# Fitting a minibinder to a helical face of a RidA family protein

A protein surface built largely from small side chains offers a binder little to grip. The site studied here, on a RidA family protein, centred on a helix that displayed glycine, alanine and valine beside a phenylalanine and a glutamine, with loops and charged residues around it. The chemical problem was to cover this mostly nonpolar face while accommodating the polar groups at its borders.

Target sequence: MTHALINPDGLHDPVPFGYSHTAVVPAGTELVLIAGQYGSGPDGAVVSTDFTEQVKQAFFNVGVALAAHGLDLGHVVQLRTYVVNHDVSKLGPIAEAVREGWGANPPTQTLIGVASLAAPDVLFEVEALAARP

Starting binder, a helical minibinder of 73 residues: SNLSVPELNARGLLRLAEEALARLRAGRDPDRARAIIRIARKVLRRNPKVQSEMSEETRRRFRDAFREFRAAQ

All structures and outcomes described here were computed, and no experiment supports any statement about binding.

In the starting model, the binder's first helix ran from the target's Pro42 and Val47, past Gln57 and Phe60, to Ala67 and Ala68. Its second helix also met that face and extended over the loop from Gly70 to Asp72. A script chose the substitutions, and each variant was built on, and compared with, the best design so far.

## The Pro42 loop and the central helix

The L8Q variant outperformed the starting design in silico. Leu8, in the binder's first helix, had rested against the target's Pro42, and glutamine did the same, so the contacts did not explain the gain. Possibly an amide tip suited this edge of the site, while the methylene groups behind it still covered the proline ring. Gln8 was carried forward.

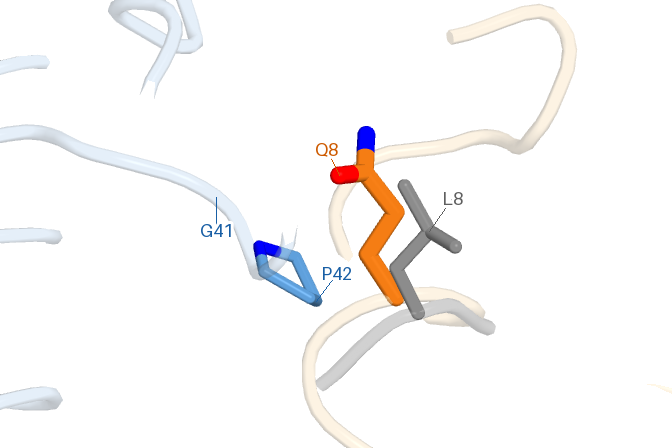
The L8Q substitution beside target Gly41 and Pro42, with the old side chain in gray, the new one in orange and the target's residues in blue. Here and below, any dashes link polar atoms that lie close in one sampled model; only those that persist from model to model count as bonds in the text.

V43L, in the second helix, performed on a par with the best design so far. The binder's Val43 had only grazed the target's Phe60 and Gly63, whereas leucine lay against both and reached Val64. This added nonpolar contact brought no computed benefit, and valine was retained.

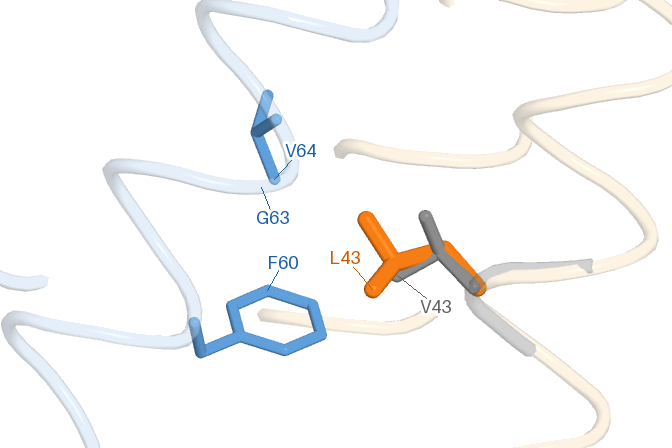
The V43L substitution with target Phe60, Gly63 and Val64.

With L16F, the design underperformed in silico by a wide margin. Leu16 of the first helix had covered the target's Ala67 and Ala68, and with phenylalanine in its place no reliable binding arrangement was predicted. Alanines leave a partner close to their backbone, so a rigid aromatic ring may have had too little room.

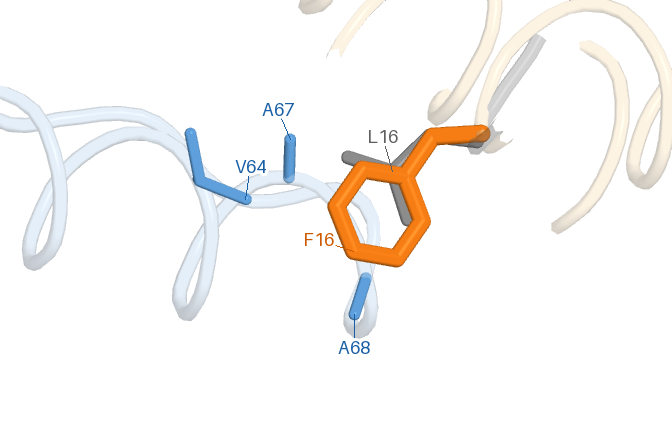
The L16F substitution with target Val64, Ala67 and Ala68.

L16N also fell far short of the best design so far, and the model again failed to place the binder with confidence. Asparagine is branched much like leucine, but it is polar, and the methyl groups of the two target alanines could offer it no hydrogen bonds. Together, the two variants suggested that both shape and nonpolar character mattered here. Leu16 stayed.

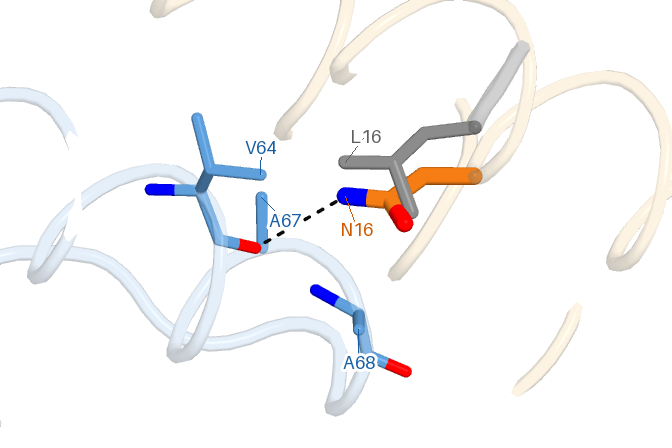
The L16N substitution with target Val64, Ala67 and Ala68.

## The Gly70 turn and the edges of the site

I39A greatly outperformed the best design so far in silico. Ile39, in the second helix, had touched the target's Ala67, Gly70, Leu71 and Asp72, and alanine kept only Ala67 and Gly70. Elsewhere, however, the binder's Lys42 now lay against Asp72, and its Val43 settled onto Gly63. The likely interpretation was that isoleucine had acted as a spacer, and that a methyl group let the helix sit closer. Ala39 joined Gln8 in the design.

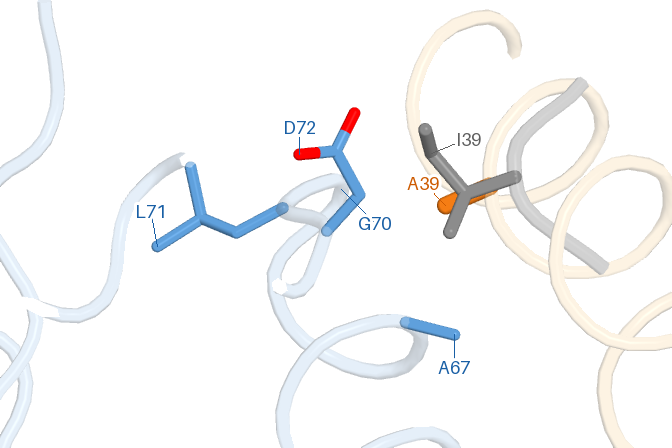
The I39A substitution with target Ala67, Gly70, Leu71 and Asp72.

The V50L variant, altered in the third helix, underperformed in silico. Leucine made fuller contact with the target's Phe60, which Val50 had merely brushed, but the binder's Leu13 lost its own contact with that ring. The longer side chain seemed to have traded an established interaction for a less useful one, and it was not adopted.

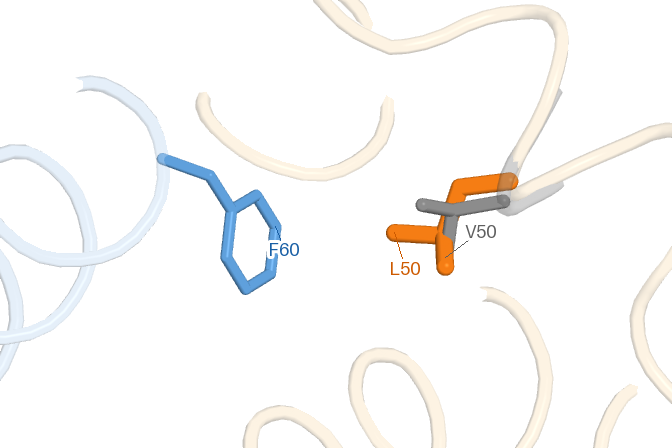
The V50L substitution next to target Phe60.

R15L left computed performance essentially unchanged. Arg15, in the first helix, had been only just within reach of the target's Pro42, and leucine made no lasting contact with the target. Neither the charge nor that glancing contact appeared to contribute much, and arginine remained.

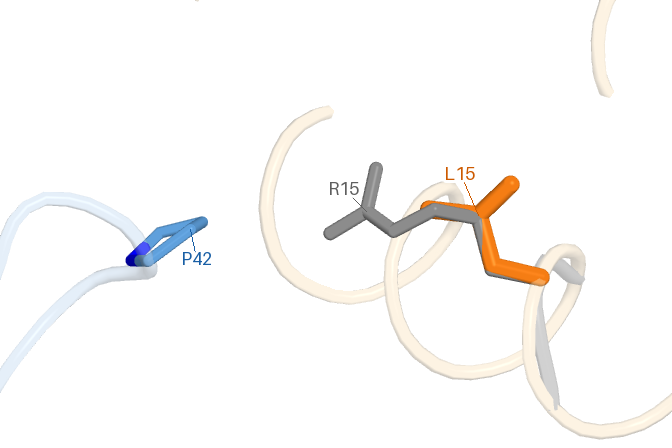
The R15L substitution near target Pro42.

## Gln57 and the flanking loops

The N9Y variant underperformed severely in silico. Asn9 of the first helix had formed a hydrogen bond to the target's Gln57 while lying against Phe60, and the tyrosine variant yielded no dependable model of the complex. Tyrosine can also form hydrogen bonds, but its hydroxyl sits at the far end of a bulky ring, probably too far out to replace the short amide. Asn9 was kept.

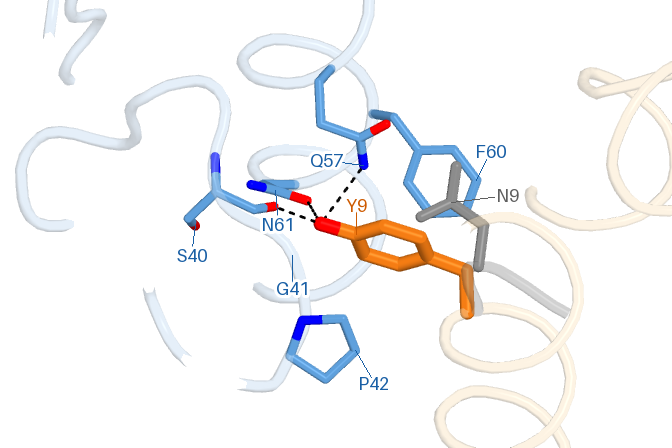
The N9Y substitution with target Gln57, Phe60 and Asn61 and the loop from Ser40 to Pro42.

A39Y underperformed the best design so far in silico. Where the binder's alanine had met only Ala67 and Gly70, tyrosine also reached the target's Leu71, Asp72 and His75, and the binder's Arg46 gained a salt bridge to Asp72. The richer set of interactions did not translate into a better design, in keeping with the idea that bulk here held the helix away. Alanine was retained.

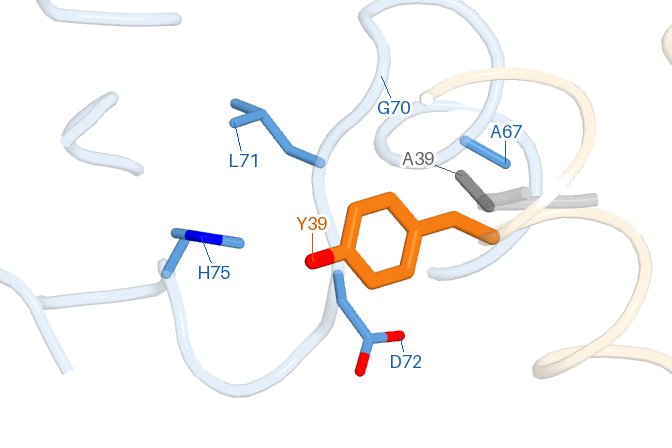
The A39Y substitution with target Ala67, Gly70, Leu71, Asp72 and His75.

R15K made no appreciable difference in silico. Lysine preserved the positive charge but gave up arginine's faint contact with the target's Pro42 and found no stable partner. Since a charged and a nonpolar replacement behaved alike, binder position 15 seemed to lie outside the working interface, and Arg15 was left in place.

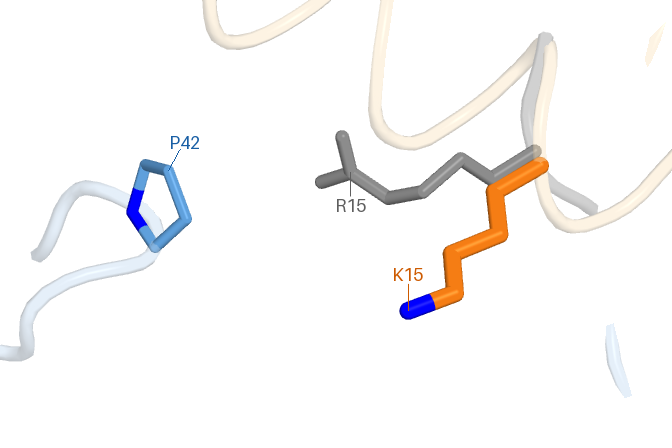
The R15K substitution near target Pro42.

The A39M variant also underperformed in silico and was set aside. Methionine kept alanine's contacts with the target's Ala67 and Gly70 and restored those that isoleucine had made with Leu71 and Asp72. Branched, aromatic and flexible side chains had now all fared worse than alanine, which pointed to size as their shared drawback.

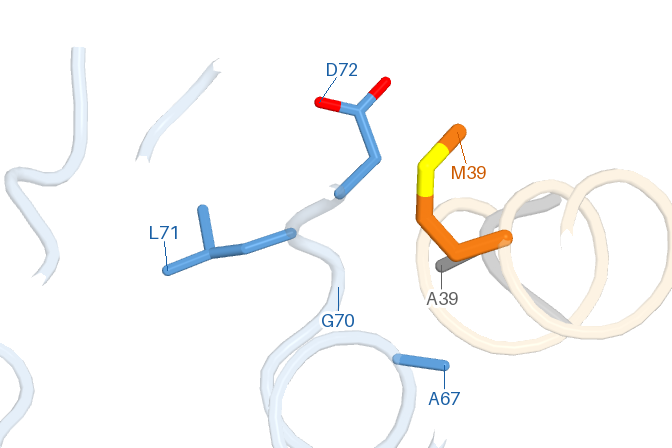
The A39M substitution with target Ala67, Gly70, Leu71 and Asp72.

N9I produced a steep drop in computed performance, and the binder's placement became uncertain. Isoleucine might have covered the target's Phe60 as asparagine had, but its side chain could not form a hydrogen bond to Gln57. Read alongside the tyrosine variant, this suggested a need for a compact polar group at this position, so Asn9 remained.

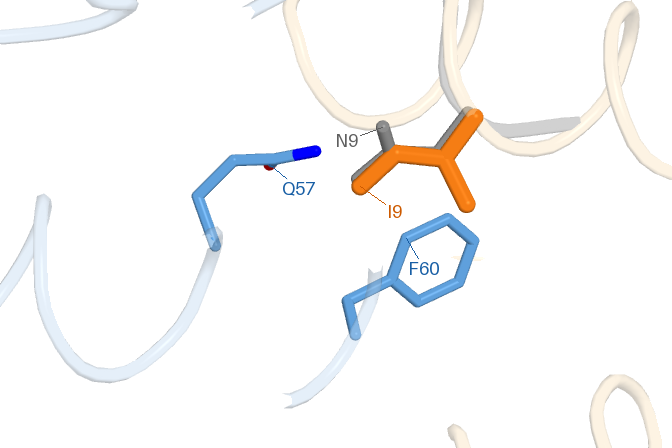
The N9I variant laid onto the earlier design's pose, with target Gln57 and Phe60.

## The Phe60 patch and the Ala68 rim

V43W outperformed the best design so far in silico. The binder's Val43 had by then rested on the target's Phe60 and Gly63. Tryptophan kept these contacts, extended to Val64 and Leu73, and formed a hydrogen bond to the backbone of Phe60. Glycine leaves a hollow on a helix surface, which a flat indole could plausibly fill. Leucine had reached Val64 without benefit, so the longer reach or the hydrogen bond may have been decisive, although leucine had been tried before Ala39 was present. Trp43 was carried forward.

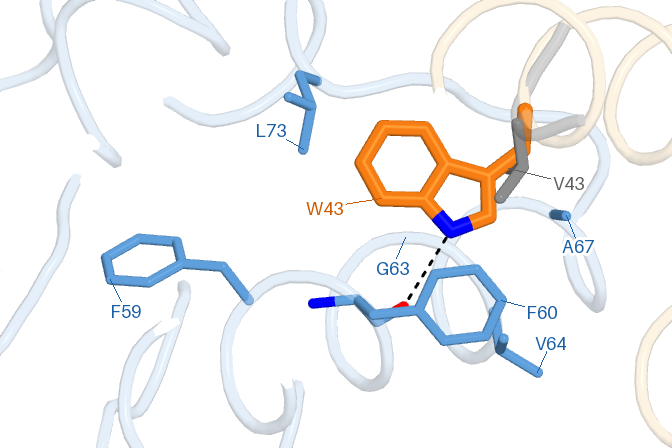
The V43W substitution with target Phe59, Phe60, Gly63, Val64, Ala67 and Leu73.

I36W, also in the second helix, underperformed markedly in silico and was dropped. Ile36 had lain against the target's Ala68. Tryptophan kept that contact, added a hydrogen bond to the Ala68 backbone and touched His69, while the binder's Val50 gained contact with Phe60. These gains did not account for the loss, though a large ring at the rim may have shifted the binder as a whole.

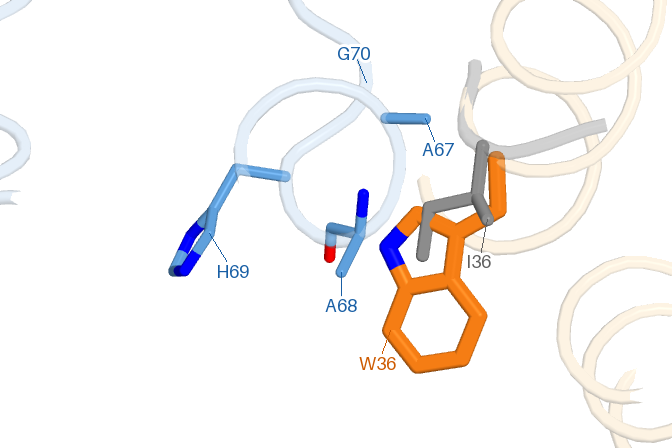
The I36W substitution with target Ala67, Ala68, His69 and Gly70.

With L13A, the variant fell far behind the best design so far. Leu13 of the first helix had spanned the target's Phe60 and Val64, and alanine made no steady contact with either. The binder's Leu16 picked up Val64, but this apparently could not make up for a gap in the nonpolar centre of the interface. Leucine was kept.

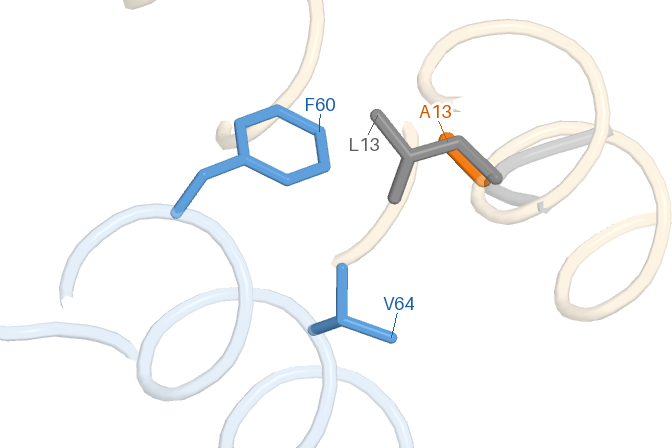
The L13A substitution with target Phe60 and Val64.

The R32V variant underperformed in silico. Arg32, in the second helix, had sat close to the target's Arg132, and valine removed this pairing of like charges without making any lasting target contact. The contacts did not explain the decline. Valine's weaker preference for helices, or the loss of a longer-range attraction to the target's Glu30, might have contributed. Arg32 stayed.

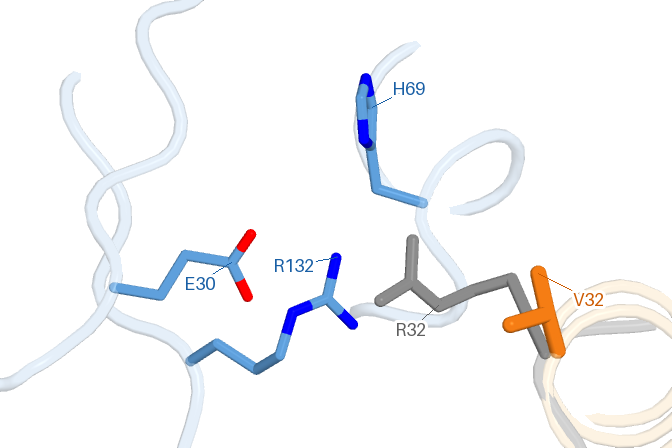
The R32V substitution with target Glu30, His69 and Arg132.

I36T roughly matched the best design so far in silico. Threonine preserved isoleucine's contact with the target's Ala68 and added a hydrogen bond to its backbone. Tryptophan had made such a bond too and fared far worse, so modest size seemed more important here than polarity. With no clear gain, Ile36 was retained.

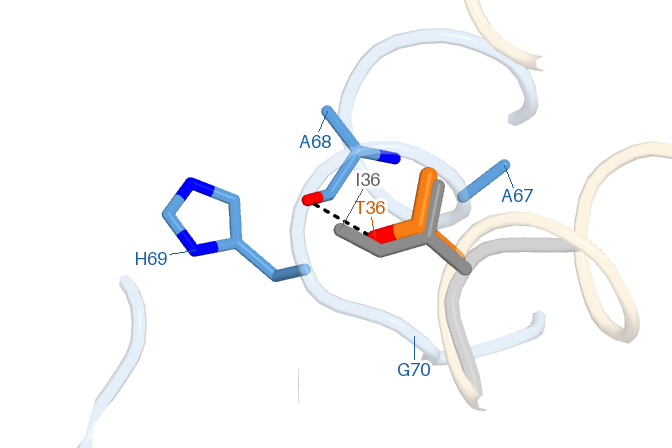
The I36T substitution with target Ala67, Ala68, His69 and Gly70.

L13M underperformed in silico, although less sharply than the alanine variant had. Methionine touched the target's Phe60 and Val64 just as leucine did, so the identity of the partners did not explain the difference. Leucine's branched, less flexible side chain may have filled the space more snugly, and it remained in the design.

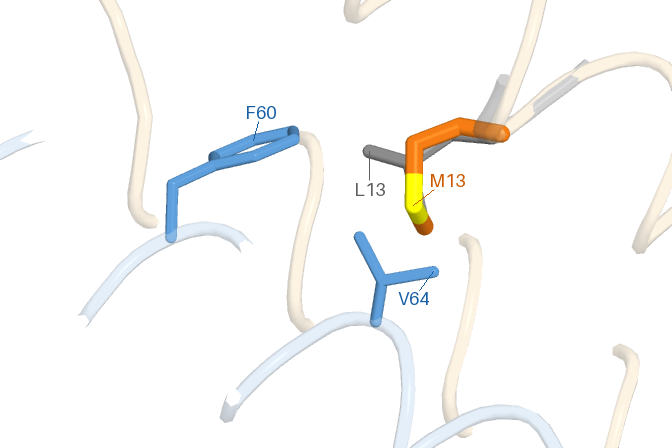
The L13M substitution with target Phe60 and Val64.

## What the site asks of a binder

The best design overall combined L8Q, I39A and V43W. It far outperformed the starting design in silico, and its interface was predicted with confidence.

Final binder sequence: SNLSVPEQNARGLLRLAEEALARLRAGRDPDRARAIIRAARKWLRRNPKVQSEMSEETRRRFRDAFREFRAAQ

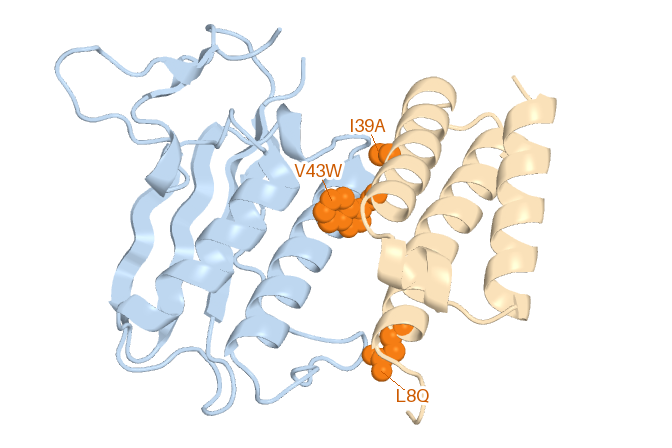
The whole final complex, with the target in pale blue, the binder in pale orange and the side chains that differ from the start as orange spheres.

The predictions favored a nonpolar centre matched closely to the target's contours. The binder's Leu13 covered Phe60 and Val64, and Leu16 covered Ala67 and Ala68, and no replacement tried equalled leucine at either position. The second helix did best with alanine at position 39, facing the target's Ala67 and Gly70, and with tryptophan one turn later at position 43, lying over Gly63 and bonded to the Phe60 backbone.

Around this centre, the predictions favored a short amide at binder position 9 to pair with the target's Gln57, glutamine over leucine at position 8, and a modest side chain such as isoleucine or threonine at position 36. Position 15 tolerated both replacements tried. The final model also showed the binder's Lys42 in a salt bridge with Asp72, Arg46 bonded to the backbone of Glu100 and Gly101, Val5 against Val47 and Asn47 against Phe60, but these binder residues were never varied.

The changes to avoid, by the same predictions, were aromatic bulk at binder positions 9, 16, 36 and 39, loss of the amide at 9, a polar side chain at 16 and truncation at 13. Leucine at 50 and valine at 32 were also disfavored. Across the site, additional contacts were a poor guide to computed performance, and the fit of each side chain to its own patch appeared to matter more.